User: The target is a Cache domain-containing protein from Rhodobacterales.

Target sequence: MKASTAAALAVLLLGTSGAMAQSVPDFADDVKRVAEGDLQTWITDPVIVYALNEQNEKNDGIRAGKIKFLDETWIAENGRGPMIFDLLDRQASVIVRDRRELSNGVITEIIVMDKYGLNVAISDPTSDYYQGDEAKYQETFLKGPGAVHVSEIEFDDSTQKYQTQVSMTVVDPASGEPIGAVTFGIDLDVLKAQRPSQ

Starting minibinder: ELSEEEKDEARRDALEQFLEDNGVEDVDEMSLDDLYDAAKEYMVENGGDDFTEEDVENIEDPFKFFVLLWRFEEEAR

The two are predicted to dock like this:
Amino acid sequence: MKASTAAALAVLLLGTSGAMAQSVPDFADDVKRVAEGDLQTWITDPVIVYALNEQNEKNDGIRAGKIKFLDETWIAENGRGPMIFDLLDRQASVIVRDRRELSNGVITEIIVMDKYGLNVAISDPTSDYYQGDEAKYQETFLKGPGAVHVSEIEFDDSTQKYQTQVSMTVVDPASGEPIGAVTFGIDLDVLKAQRPSQ
Amino acid sequence: ELSEEEKDEARRDALEQFLEDNGVEDVDEMSLDDLYDAAKEYMVENGGDDFTEEDVENIEDPFKFFVLLWRFEEEAR
Repeated sequence: MKASTAAALAVLLLGTSGAMAQSVPDFADDVKRVAEGDLQTWITDPVIVYALNEQNEKNDGIRAGKIKFLDETWIAENGRGPMIFDLLDRQASVIVRDRRELSNGVITEIIVMDKYGLNVAISDPTSDYYQGDEAKYQETFLKGPGAVHVSEIEFDDSTQKYQTQVSMTVVDPASGEPIGAVTFGIDLDVLKAQRPSQ
Repeated sequence: ELSEEEKDEARRDALEQFLEDNGVEDVDEMSLDDLYDAAKEYMVENGGDDFTEEDVENIEDPFKFFVLLWRFEEEAR
């Protein structure tokens, strides 16, 4: 057990309450169940699939240097620039943002990535345009259809909540081919509150 | 974070790819300045209302230039 919990850190913040990340129930099965249920079907929305296929085609043969440059441009915009705003305004981004809002706080963010690890649709500004060096992409698209990855639990000091990311390979239902990956940020405290008492 | 040399290499790579995709040959023999000039000329000649000579030729901020290049490619097939 990891006290990803370095959140043992969280213990320090919660010393009066005694709460620690280790006291949080094992969530991995619950998070996977959420991802593999309605979200796995929802992510094959025709608008999202079209955006992925369109971007994959435009990026066919994309050079590593161009990827680095696009990522640097995005980072320099620091969440408030024309590249980020144009991507946020895409129809696919509106759709994922609406899905996040309808989650009643369970989903904190959605990132859709093409097969090269580049952002296609986002609910919120991200720090990077290129996700290909991160587990959210490497453990899903590069592993193929059916891959699901759940990150370590992290305590977010600014929100005082436990969070994780669940990611999965996106498969085009018409072709059967993997076309990208999607990441959902999950608020574990909200998810836990929604579980029925049994 | 990229060094200035790494940024120039990334910029060269992006410009070479743009020009090759649009039919320009021997881009690996062009200087970075020549690559910029060729890309500007191509966007003005082949872009729509958002790529006028005034819009393209007066860009001195490299980030603004490459946002325009990215937008051009997003509008093209």

None of these binders has been made or tested, so all structures and binding effects are predictions.

The first step is Gln17→Asn, in binder helix 1. The glutamine lies against target loop residues Ile62 and Arg63, hydrogen-bonding to the Arg63 backbone. What happens?

Advisor: The mutation is predicted to be strongly deleterious, so the starting design remains the current lead. No reliable bound arrangement emerges. Asparagine keeps the amide but is one carbon shorter, perhaps too short to reach the loop.

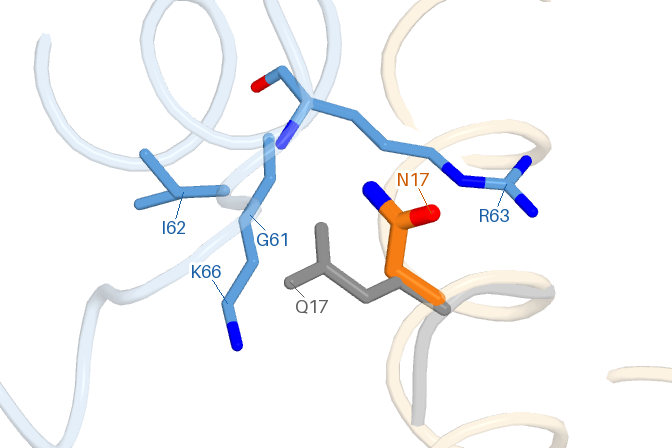
Gln17→Asn overlaid on the starting pose near target Gly61, Ile62, Arg63 and Lys66, with the old side chain gray, the new one orange and target residues blue. The close-ups each come from a single predicted structure, whose polar contacts are dashed; the description keeps to bonds found in a majority of the models.

User: What about Phe66→Met in binder helix 4, where the ring rests on target Phe69?

Advisor: This is predicted to be strongly beneficial and becomes the current lead. Methionine keeps the Phe69 contact and also reaches target Leu70 and Thr73, probably because a flexible chain fits this helix surface better than a rigid ring. Binder Arg11 also gains a salt bridge to target Glu72.

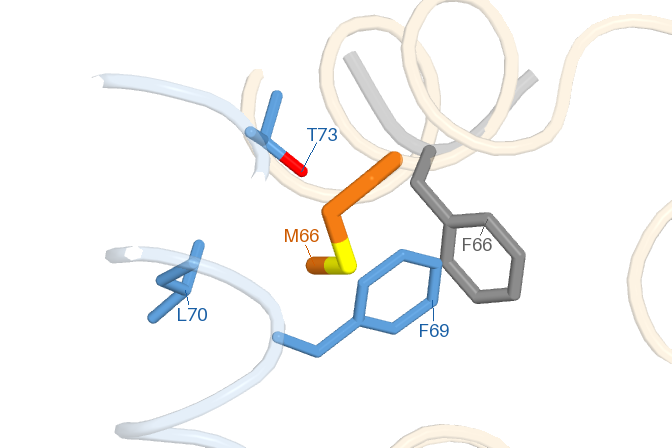
Phe66→Met with target Phe69, Leu70 and Thr73.

User: Next is Pro62→Ile/Glu73→Phe, both in binder helix 4. The proline touches target Phe69, and the glutamate forms a salt bridge with target Lys66.

Advisor: The pair is predicted to be strongly deleterious, and its placement on the target is uncertain. Losing the salt bridge or the proline's compact shape could be responsible; this step cannot separate them.

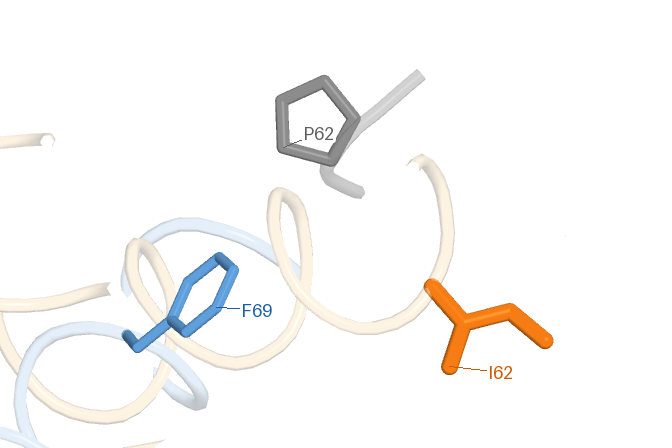
Pro62→Ile overlaid on the lead's pose beside target Phe69.

User: And Ala14→Leu/Phe63→Ser? Binder Ala14 sits against target Lys66 and Phe69, while binder Phe63 covers target Phe69, Glu72, Thr73 and Ala76.

Advisor: Together they are predicted to be highly deleterious, with no trustworthy complex. Leucine may crowd a tight spot, serine may leave a nonpolar patch uncovered, or both.

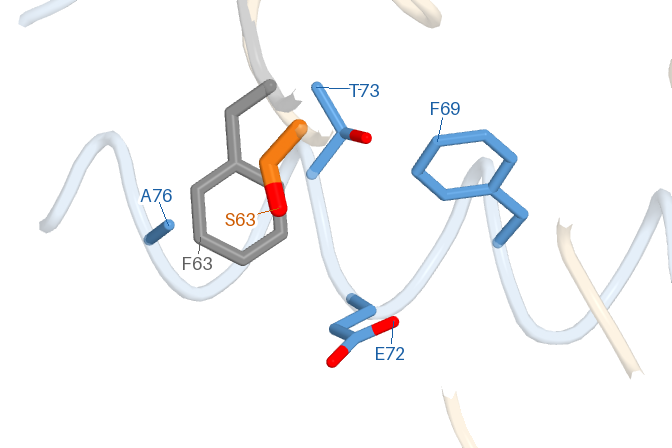
Phe63→Ser overlaid on the lead's pose with target Phe69, Glu72, Thr73 and Ala76.

User: How does Val67→Ser/Glu73→Leu fare? Binder Val67 contacts target Pro82, and binder Glu73 pairs with target Lys66.

Advisor: A large deleterious effect is predicted, and the binder finds no convincing position. This is another variant without the acid at binder position 73, which casts suspicion there, though a polar serine beside target Pro82 might also cost something.

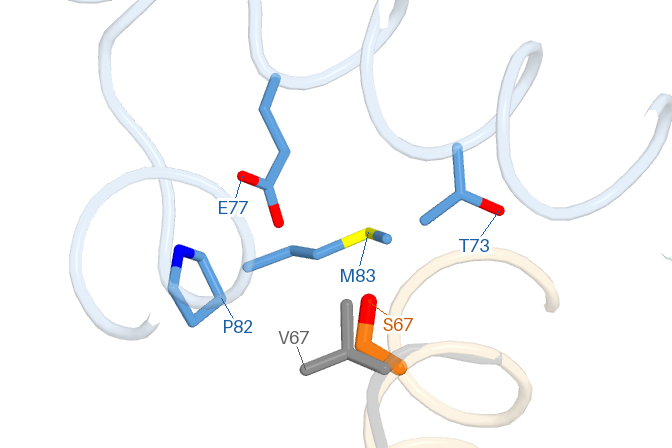
Val67→Ser overlaid on the lead's pose with target Thr73, Glu77, Pro82 and Met83.

User: Consider Gln17→Glu. In the current lead, this glutamine touches target Ile62 and Arg63 and hydrogen-bonds to the backbones of target Gly61 and Arg63.

Advisor: It is predicted to be deleterious. Glutamate keeps the Arg63 bond and gains a salt bridge to target Lys66, but loses the Gly61 bond. A carboxylate cannot donate a hydrogen to a backbone carbonyl. Taken with the asparagine result, this suggests the loop needs both glutamine's length and its amide.

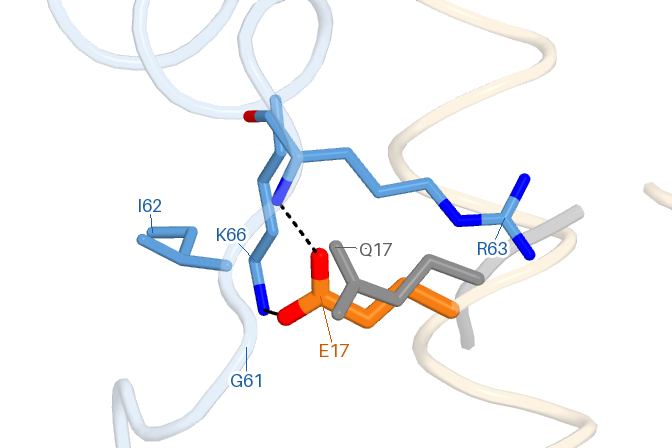
Gln17→Glu with target Gly61, Ile62, Arg63 and Lys66.

User: What does Glu74→Asp do? This acid in binder helix 4 bridges to target Lys58 and Arg90.

Advisor: The prediction is neutral, and the lead stays. Aspartate keeps both salt bridges and adds a backbone hydrogen bond with Lys58. Those long, flexible partners can probably adjust to a shorter acid.

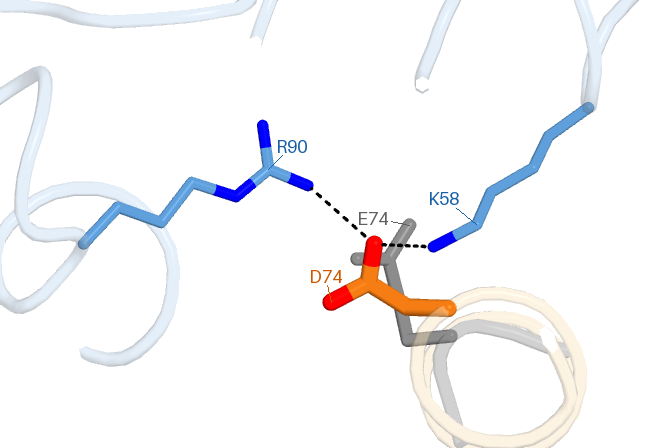
Glu74→Asp with target Lys58 and Arg90.

User: Now Glu73→Asp/Arg77→Lys. Binder Glu73 pairs with target Lys66, and Arg77, at the binder's tail, only grazes target Glu57 and Lys58.

Advisor: This combination is predicted to be deleterious. The aspartate still pairs with Lys66 and gains a backbone hydrogen bond with Lys58, which the new lysine also leans on. Elsewhere, binder Arg11 loses its bridge to target Glu72. That may reflect a shifted fit, but neither mutation can be singled out.

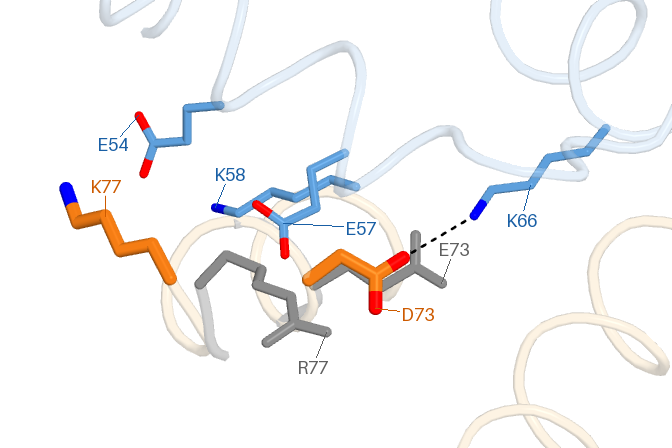
Glu73→Asp/Arg77→Lys with target Glu54, Glu57, Lys58 and Lys66.

User: What of Glu57→Leu/Val67→Ala? Binder Glu57, in helix 3, has no lasting target contact, and binder Val67 rests on target Pro82.

Advisor: The pair is predicted to be beneficial and becomes the current lead, joining Met66. The leucine makes no stable contact either, and the alanine only brushes target Thr73, Glu77, Pro82 and Met83. However, binder Met66 now reaches target Lys66, and binder Trp70 reaches target Leu87. A smaller side chain may let helix 4 settle closer, though the leucine could contribute through the binder's own fold.

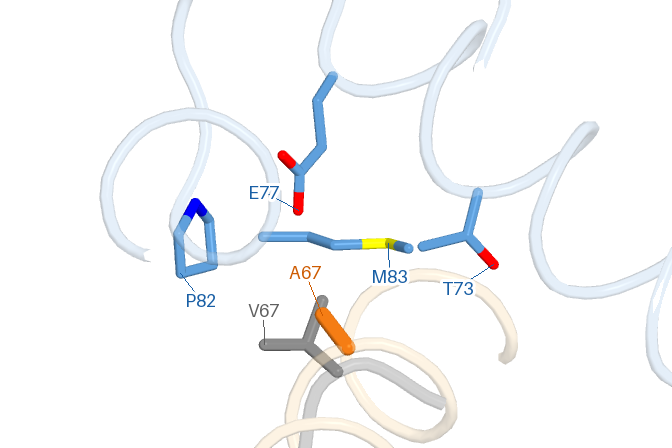
Val67→Ala with target Thr73, Glu77, Pro82 and Met83.

User: And Glu74→Asp on this lead? Here the binder's glutamate has a salt bridge to target Arg90 and a backbone hydrogen bond with target Lys58.

Advisor: Again it is predicted to be neutral, so it is not kept. Aspartate preserves those interactions and adds a salt bridge to Lys58. Either chain length seems to suit this site.

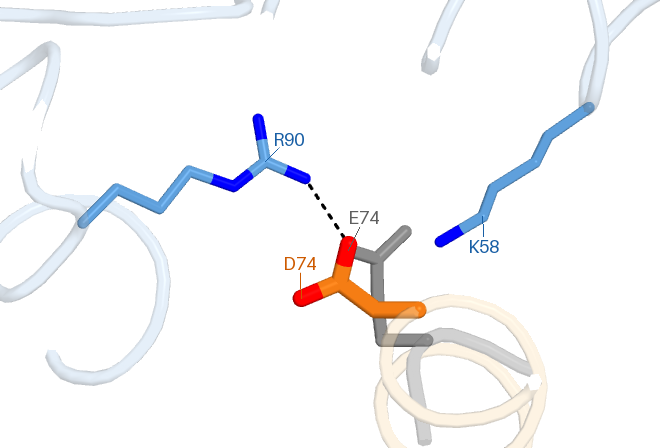
Glu74→Asp beside target Lys58 and Arg90.

User: Next comes Arg77→Thr. The binder's arginine now pairs with target Glu54 but also lies against the like-charged target Lys58.

Advisor: A neutral effect is predicted, leaving the lead unchanged. Threonine hardly reaches Glu54. Giving up an attraction and a repulsion together may roughly cancel out.

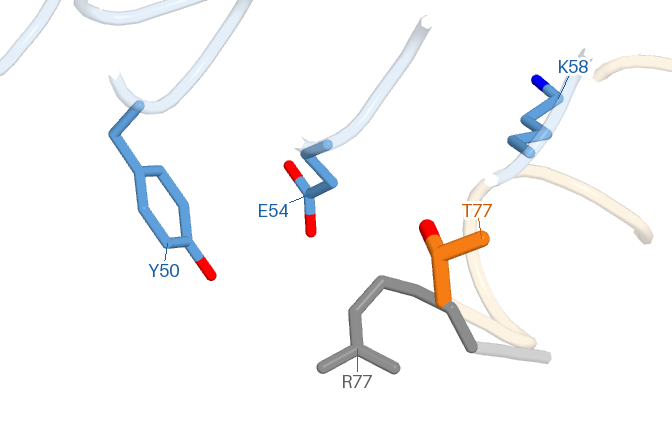
Arg77→Thr with target Tyr50, Glu54 and Lys58.

User: How about Phe63→Val? The binder's ring spans target Phe69, Glu72, Thr73 and Ala76.

Advisor: That is predicted to be neutral and is not adopted. Valine touches only Thr73 and Ala76, while binder helix 1 picks up contacts, including a salt bridge from Asp13 to target Arg63. A smaller nonpolar group appears sufficient here.

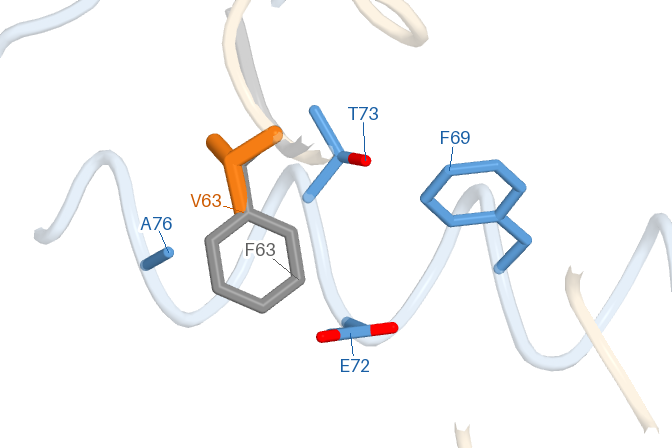
Phe63→Val with target Phe69, Glu72, Thr73 and Ala76.

User: What happens with Ala14→Glu/Glu74→Gln? Binder Ala14 nestles against target Lys66 and Phe69, and binder Glu74 engages target Lys58 and Arg90.

Advisor: These are predicted to be strongly deleterious, leaving no dependable binding pose. As in the variant carrying Leu14, a larger side chain may not fit the alanine's space, but removing the charge at binder position 74 could also matter.

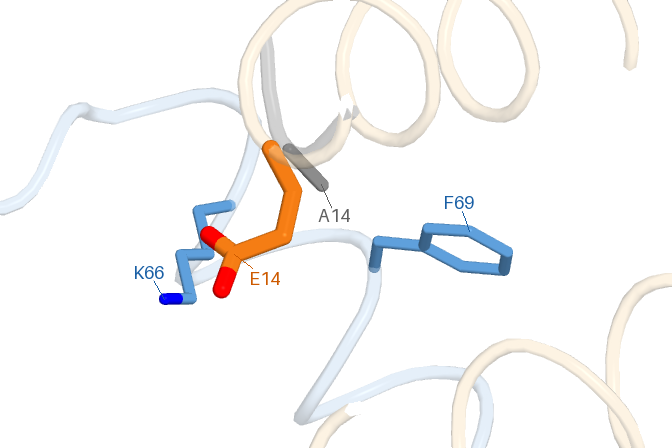
Ala14→Glu overlaid on the lead's pose with target Lys66 and Phe69.

User: And Arg11→Ile/Trp70→Gln? Binder Arg11 lies on target Phe69. Binder Trp70 contacts target Leu70, Met83, Asp86 and Leu87 and hydrogen-bonds to target Tyr129.

Advisor: The predicted effect is strongly deleterious. Isoleucine still touches Phe69, but glutamine retains only Leu70, and binder Gln17 loses its bond to target Gly61. Removing the broad indole from a largely hydrophobic patch is the likelier cause, although it is not isolated.

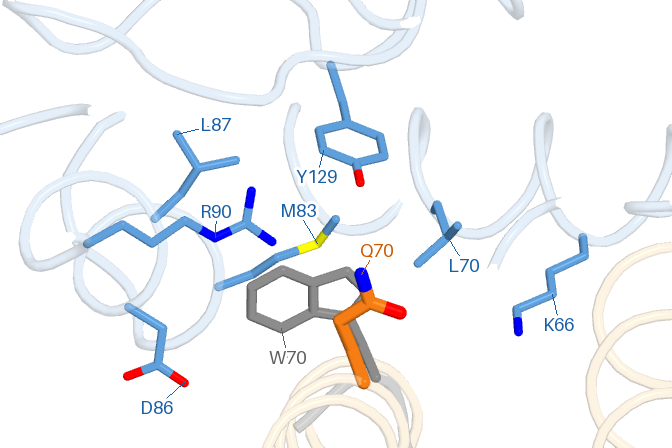
Trp70→Gln with target Lys66, Leu70, Met83, Asp86, Leu87, Arg90 and Tyr129.

User: Take Ala10→Trp/Arg77→His. Binder Ala10 sits against target Gly65, and binder Arg77 against target Glu54 and Lys58.

Advisor: This is predicted to be deleterious. Tryptophan adds contacts with target Lys68 and Glu72, and histidine hydrogen-bonds to Glu54. Yet binder Gln17 loses target Gly61, and binder Met66 loses target Lys66. Since threonine is tolerated at the tail, the bulky tryptophan displacing helix 1 is a plausible but unproven explanation.

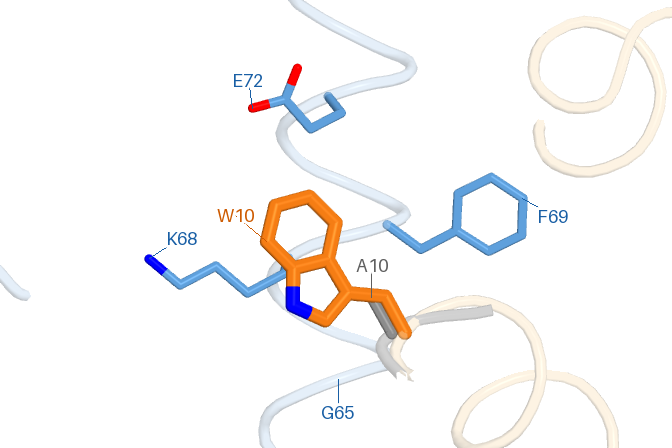
Ala10→Trp with target Gly65, Lys68, Phe69 and Glu72.

User: What about Glu73→Phe alone, replacing the binder's salt-bridge partner for target Lys66?

Advisor: By itself it is predicted to be strongly deleterious, with no credible docked structure. A bulky, uncharged ring probably suits this lysine-flanked site poorly. Losing the acid could thus also explain the earlier pairs carrying Phe73 or Leu73.

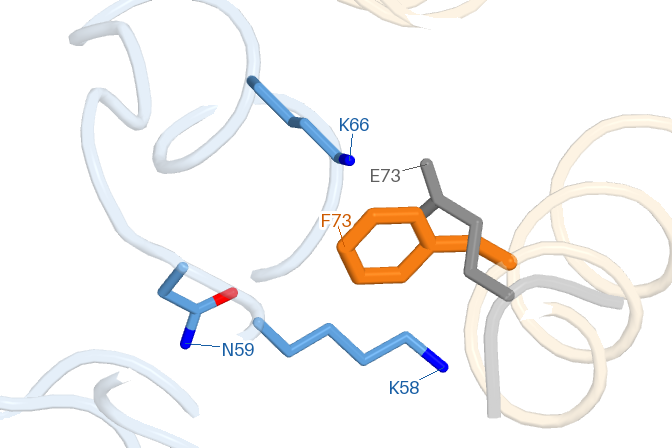
Glu73→Phe overlaid on the lead's pose with target Lys58, Asn59 and Lys66.

User: How does Leu2→Gln do? This leucine, in the binder's opening loop, touches target Glu72.

Advisor: It is predicted to be neutral, so the lead holds. Glutamine hydrogen-bonds to Glu72 instead, apparently an even trade at the edge of the interface.

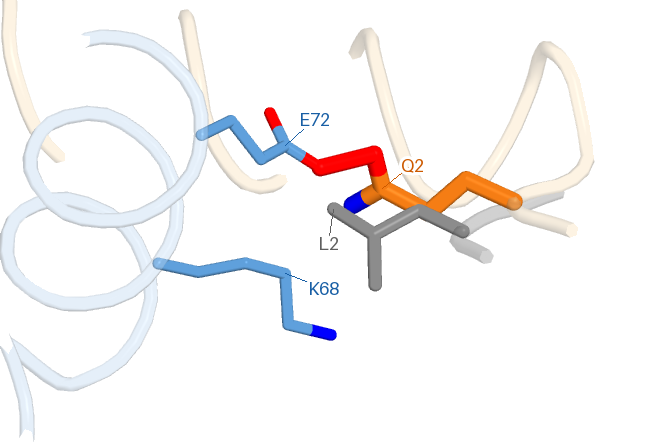
Leu2→Gln with target Lys68 and Glu72.

User: And Phe63→Ile/Glu74→Gln? Binder Phe63 covers target Phe69, Glu72, Thr73 and Ala76, while binder Glu74 bonds with target Lys58 and Arg90.

Advisor: The pair is predicted to be neutral and is not carried forward. Isoleucine keeps all those contacts except Phe69. Glutamine retains the backbone bond with Lys58 and hydrogen-bonds to Arg90. The charge at binder position 74 therefore seems dispensable, which points toward Ala14→Glu as the problem in the earlier pair.

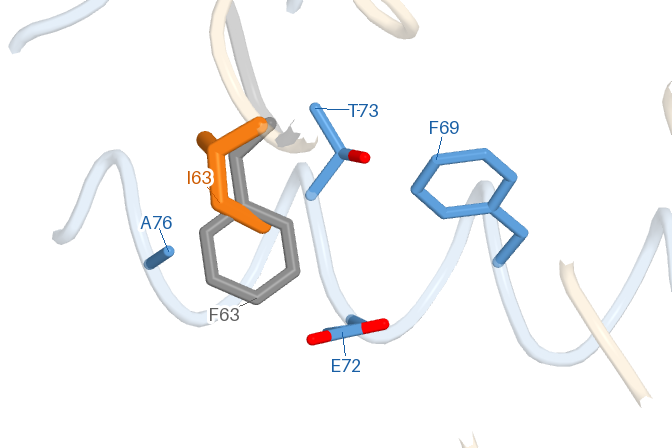
Phe63→Ile with target Phe69, Glu72, Thr73 and Ala76.

User: Which design comes out best, and what does this target want?

Advisor: The best carries Glu57→Leu/Phe66→Met/Val67→Ala. It is predicted to bind far better than the start, with a confidently modelled interface.

Final sequence: ELSEEEKDEARRDALEQFLEDNGVEDVDEMSLDDLYDAAKEYMVENGGDDFTEEDVLNIEDPFKFMALLWRFEEEAR

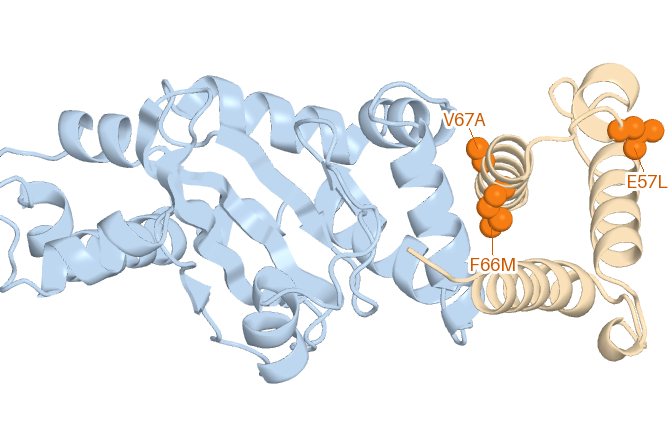
The final complex, with the target pale blue, the binder pale orange and side chains that differ from the start as orange spheres.

The predictions favor binder helices 1 and 4 fitting closely around target Lys66 and Phe69. The clearest preferences in the binder are flexible, nonpolar methionine at 66, glutamine at 17 to bond with the target's loop backbone, and glutamate at 73 opposite target Lys66. Paired mutations also suggest keeping tryptophan at 70 for the patch formed by target Leu70, Met83 and Leu87, and small residues at 10 and 14. Alanine at 67 is favored together with leucine at 57.

There is more freedom elsewhere in the binder. Position 63 accepts phenylalanine, valine or isoleucine, position 74 an acid or glutamine, position 2 leucine or glutamine, and position 77 arginine or threonine.

The predictions argue against shortening or charging Gln17, replacing Glu73 with a hydrophobic residue and, more tentatively, shrinking Trp70 or adding bulk where helix 1 meets the target. An added salt bridge or contact does not by itself improve predicted binding.